Client: The target is a bacterial barstar (barnase inhibitor) domain-containing protein: MKKEITIDGNRIYDKKSFYEEINRVFMYNEEWKLGESLDALDDLFYGGFGCVKVNEEVRLIWKNFKENQQLFGYDFTLNFYREKLQNPQMFDSKLIEKRLKELEEGKGMTYFDMILAIISEHPTIELVKK

The starting binder is this nanobody, with both chains numbered sequentially: EVQLVESGGGLVQPGGSLRLSCAASGFGLRRRTMSWVRQAPGKGLEWIGEINSDGSTNYNPSLKSLVTISRDNSKNTLYLQMNSLRAEDTATYYCTAEKNFKFDGGGAMEYWGQGTTVTVSS

Consultant: All structures and binding changes here are computed predictions, with no measurement to confirm them.

Client: Suppose someone swaps R31->M and D104->K into the binder. Is that an upgrade for binding?

Consultant: No, a predicted downgrade, so the starting design remains our template. In CDR1, R31 forms salt bridges with target D42 and D43. In CDR3, D104 hydrogen-bonds to the backbone of target L38 and D39. Neither new side chain offers the same chemistry, but the design cannot be placed reliably, and the two effects cannot be separated.

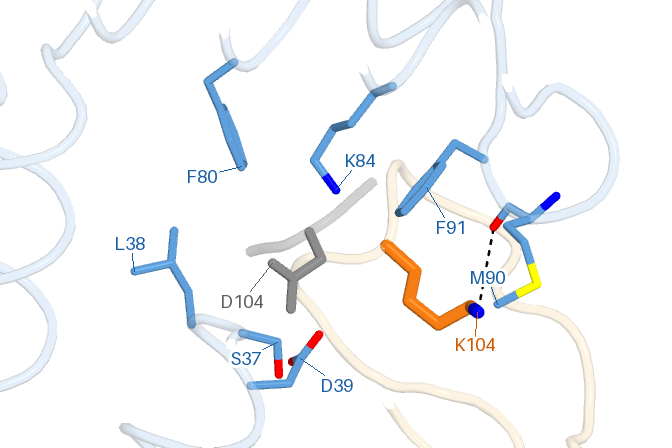
D104->K is shown near target S37, L38 and D39, with the old side chain gray, the new one orange and target residues blue. The close-ups each come from a single predicted structure, whose polar contacts are dashed; the discussion ignores those that don't recur across predictions.

Client: Is the design with G28->T and D104->S expected to keep, gain or lose binding?

Consultant: It is likely to lose binding. The backbone of binder G28 hydrogen-bonds to target D43. Threonine may strain that backbone, while serine may be too short to replace D104. With the new binding arrangement uncertain, both ideas are conjecture.

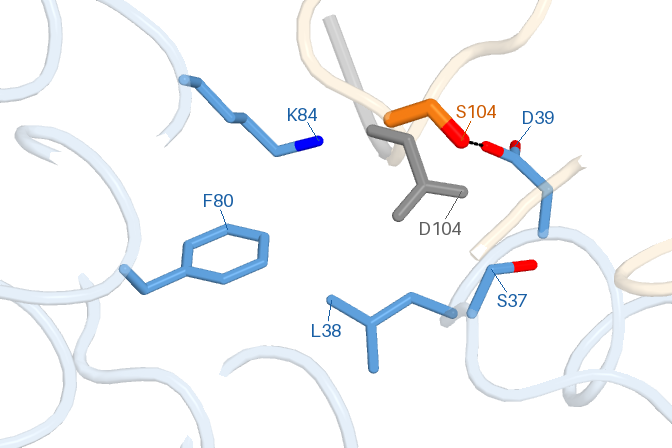
D104->S is shown with target S37, L38, D39, F80 and K84.

Client: What happens to binding if we go with F103->K and D104->M?

Consultant: Predicted binding gets weaker. Binder F103 rests against target L38, D39, D42 and I118, and this design removes its ring together with the neighboring carboxylate. No dependable placement emerges to show which loss matters.

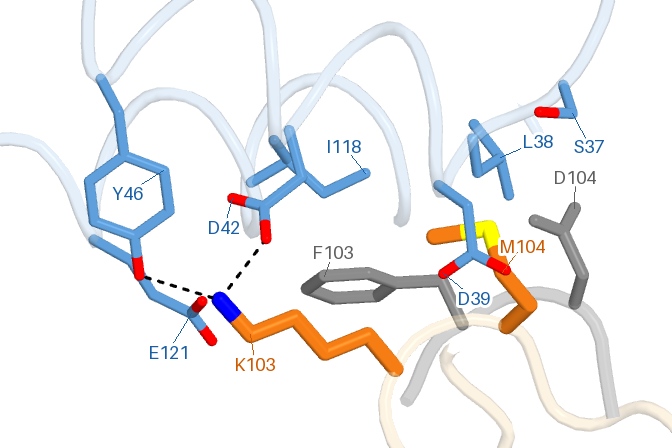
F103->K and D104->M appear beside target L38, D39, D42 and I118.

Client: Are F101->Y and F103->W expected to increase affinity?

Consultant: Yes, an increase is expected, and this design becomes the template. Binder F101 only grazes target D39, whereas Y101 lies against target F91. W103 retains the phenylalanine's contacts and also reaches target M114, A117 and E121. Broader packing plausibly helps, though either replacement could be responsible.

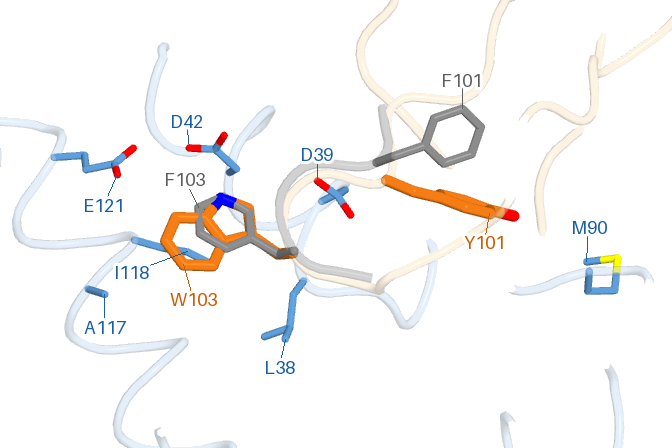
F101->Y and F103->W are shown with target L38, D39, M90, A117 and I118.

Client: Suppose we swap in K102->S. Would that be an upgrade?

Consultant: No, a large predicted downgrade. Binder K102 forms a salt bridge with target E121, and its backbone hydrogen-bonds to target D39 and R99. The serine design has no trustworthy placement, but this lone replacement suggests that lysine's reach or charge matters.

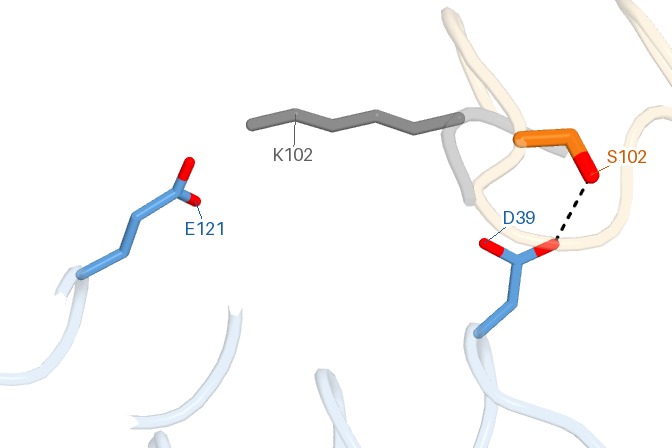
K102->S appears near target D39 and E121.

Client: Should I expect K102->N with D104->W to keep, gain or lose binding?

Consultant: Expect a large loss. Asparagine cannot make the salt bridge to target E121, and tryptophan puts a bulky ring where aspartate hydrogen-bonds to target S37 and the adjoining backbone. That reasoning rests on the old contacts, because the new ones cannot be assigned confidently.

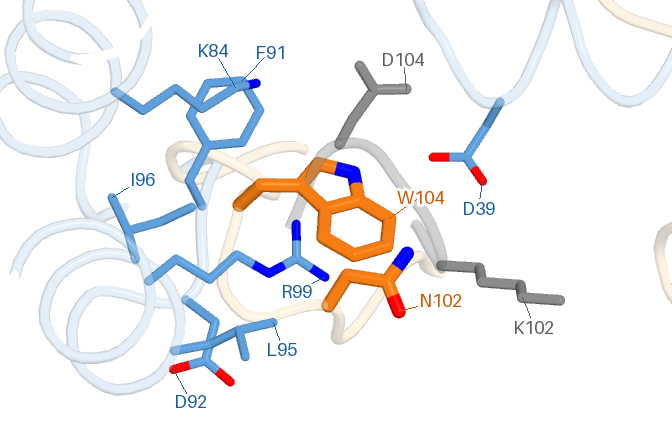
K102->N and D104->W are laid onto the template's pose near target D39, K84, F91 and R99.

Client: What happens if we go with F27->I and K102->N?

Consultant: Binding is predicted to weaken. In CDR1, F27 brushes target W32 and D43, while I27 settles against target A40. N102 keeps the backbone bond to target R99 but loses the links to D39 and E121. Binder W103 also loses contact with target D42, and the D104 backbone its bond to target D39, suggesting a disturbance along CDR3.

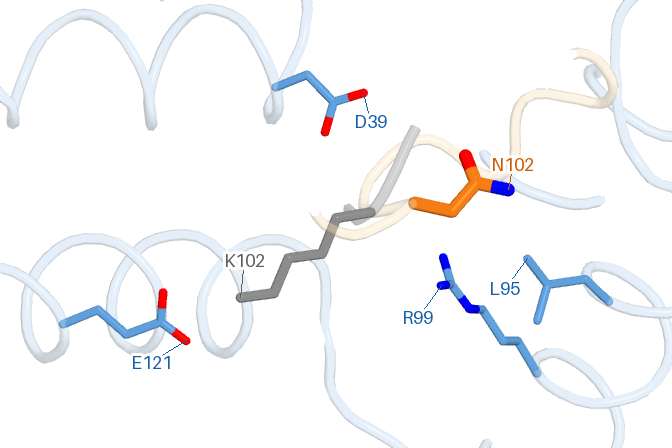
K102->N is shown with target D39, L95, R99 and E121.

Client: Are G26->V and K102->V expected to raise affinity?

Consultant: No; a decrease is expected. Binder G26 makes backbone-to-backbone hydrogen bonds with target K33 and G35; V26 touches and bonds to G35 but lets go of K33. V102 keeps its backbone bonds without the salt bridge to target E121. Binder R31 trades a hydrogen bond to target Y46 for salt bridges to D42 and D43, apparently too little compensation.

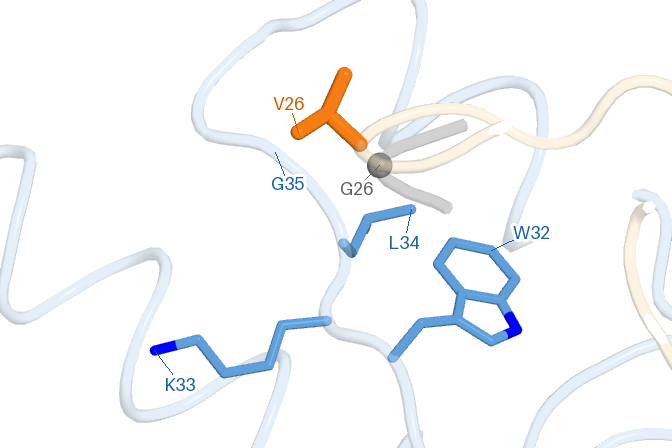
G26->V appears beside target W32, K33, L34 and G35.

Client: Would swapping in G26->A and R31->T be an upgrade?

Consultant: No, a computed downgrade. A26 preserves both backbone bonds. T31 still leans on target Y46 but hydrogen-bonds to target D43 instead of Y46. Removing a positive charge beside an acidic patch may be the cost, although the contacts alone do not settle it.

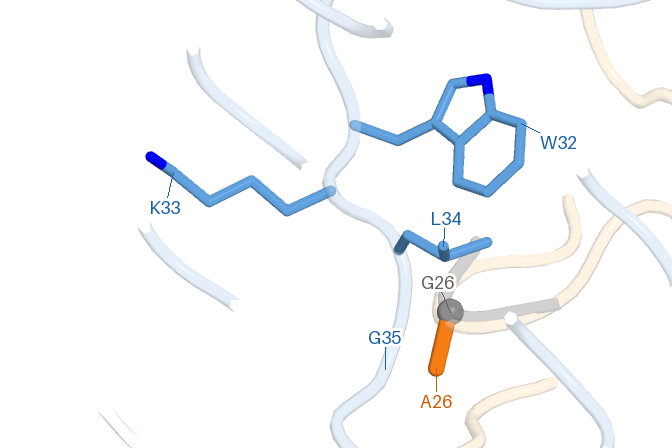
G26->A is shown with target W32, K33, L34 and G35.

Client: Is N100->K with G106->M likely to keep, gain or lose binding?

Consultant: It is predicted to lose binding. Both original CDR3 residues only skim the target. K100 adds packing against target D39 and salt bridges to D42 and D43, and M106 meets target F91, yet binder K102 loses its backbone bond to target D39. The additions may not repay the cost of burying a charge or giving up a flexible glycine.

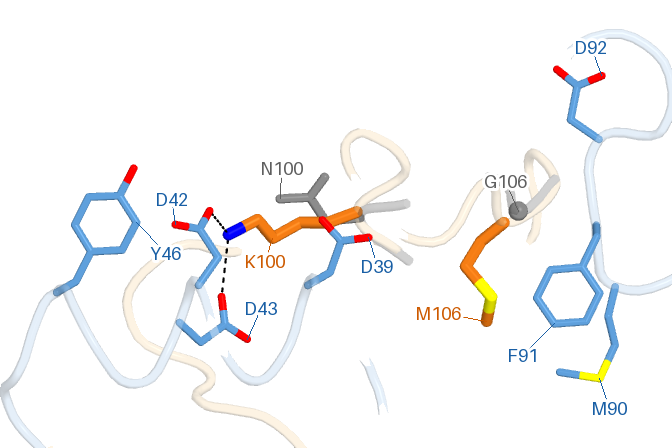
N100->K and G106->M appear with target D39, D42, D43 and F91.

Client: What happens to binding with L29->I and N100->L?

Consultant: It improves in the prediction, and both replacements enter the template. Neither leucine nor isoleucine at binder position 29 makes a consistent target contact. L100 sits against target D39, which asparagine hardly reaches, and binder W103 gains a hydrogen bond to target D42. Leucine may seat CDR3 better, though I29 could contribute indirectly.

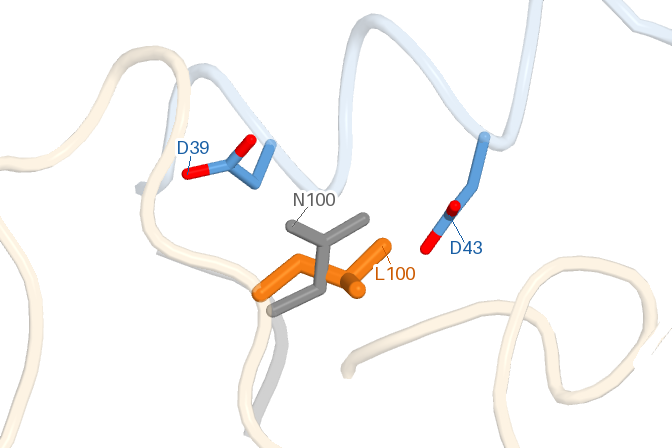
N100->L is shown beside target D39 and D43.

Client: Is G105->Y expected to increase affinity?

Consultant: No; a decrease is expected. This CDR3 tyrosine keeps glycine's backbone bond to target D92 and adds contacts with target Y81, L95, I96 and R99. However, binder R30, K102 and W103 lose hydrogen bonds to target Y46, R99 and D42, respectively. Accommodating the ring seems to displace other parts of the interface.

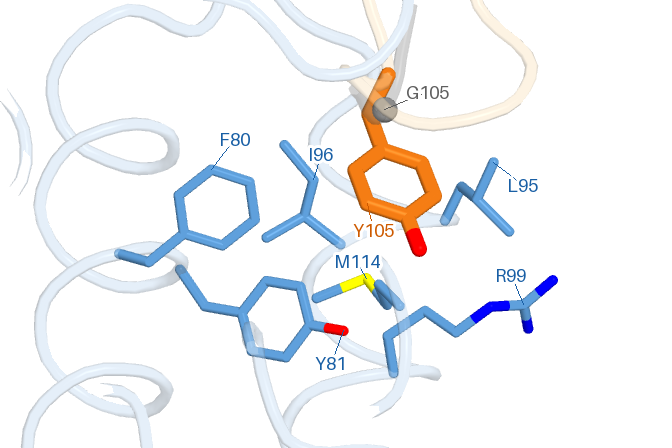
G105->Y appears among target Y81, L95, I96 and R99.

Client: Suppose someone swaps in W103->K. Is that an upgrade?

Consultant: Yes, a predicted upgrade, making this the template. K103 retains the backbone bonds and the packing against target L38, D39, D42 and I118, while giving up tryptophan's other contacts. Binder Y101 gains contact with target S37 and M90, and D104 with target F80. Meanwhile, K102 loses its links to target R99 and E121, and D104 its hydrogen bond to target S37.

Lysine may fit because its hydrocarbon stem packs while its charge complements the nearby acids. That casts suspicion on D104->M in the earlier K103 design, although the template there differs.

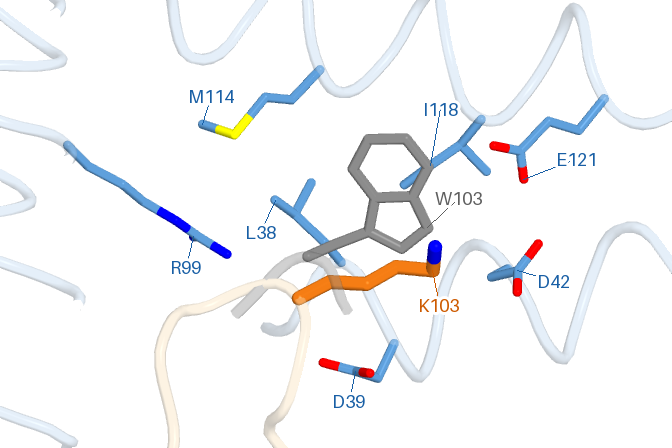
W103->K is shown with target L38, D39, D42, I118 and E121.

Client: On this template, is G105->Y expected to keep, gain or lose binding?

Consultant: It is expected to lose a great deal. Y105 contacts only target Y81, and glycine's backbone bond to target D92 disappears. Binder G28 and K103 lose backbone bonds to target D43 and R99, respectively, and Y101 leaves target M90. Both templates thus suggest that a ring here disrupts the surrounding fit.

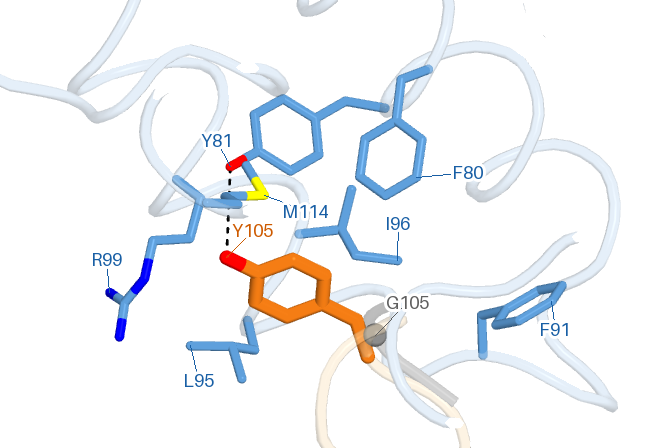
G105->Y appears with target F80, Y81, F91 and R99.

Client: What happens if we go with F27->L and L100->F?

Consultant: Modelled binding gets much weaker. L27 rests against target D39 and A40, replacing faint contacts with target W32, L34 and D43. In this template L100 only skims target S37 and D39, and F100 likewise just skims D39. These contacts do not explain so large a loss.

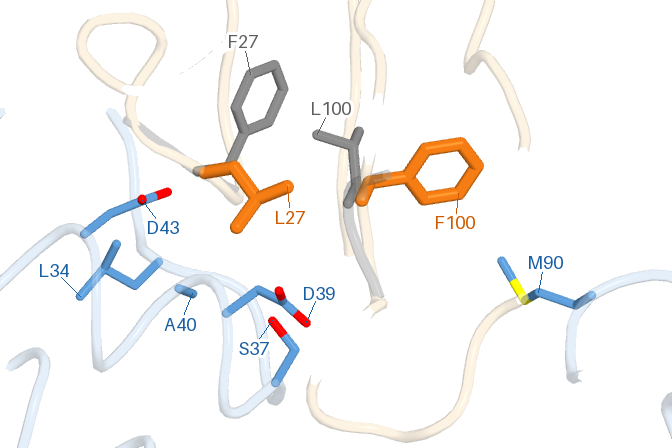
F27->L and L100->F are shown near target L34, S37, D39, A40 and D43.

Client: Which design is best overall?

Consultant: The one carrying L29->I, N100->L, F101->Y and F103->K, predicted to bind far better than the start, with a confidently modelled interface: EVQLVESGGGLVQPGGSLRLSCAASGFGIRRRTMSWVRQAPGKGLEWIGEINSDGSTNYNPSLKSLVTISRDNSKNTLYLQMNSLRAEDTATYYCTAEKLYKKDGGGAMEYWGQGTTVTVSS

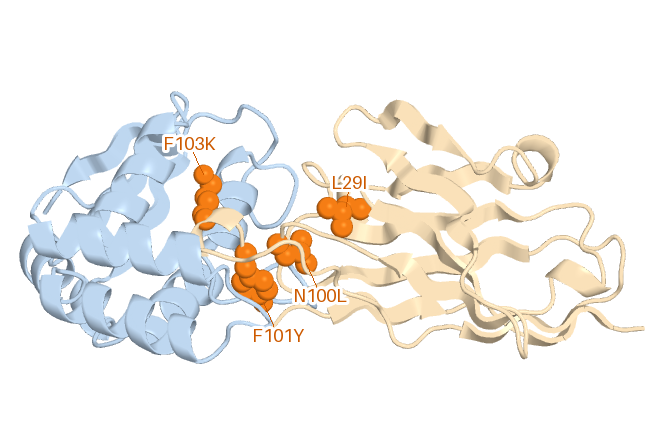
The whole final complex shows the target pale blue, the binder pale orange and the side chains that differ from the start as orange spheres.

Client: What does this target want from a binder?

Consultant: The predictions favor positive side chains around the target's acidic helix bearing D39, D42 and D43. Binder R31 and R32 supply salt bridges, while K103 also packs against target L38 and I118. Placement seems to matter, since the K100 design adds salt bridges yet fares worse.

Around that center, binder S25 and N76 meet target W32, R30 meets target Y46 and V54, and Y101 and M109 meet target M90. Tyrosine at 101, leucine at 100 and isoleucine at 29 are favored, though none appears as a lone replacement.

The predictions also favor keeping binder glycines 26, 28 and 105 for close backbone bonding, aspartate at 104 to bond with the target's backbone despite nearby D39, and lysine at 102, even though its salt bridge is absent from the best design. They argue most directly against serine at 102 and tyrosine at 105, and more generally against adding contacts at the expense of the surrounding fit.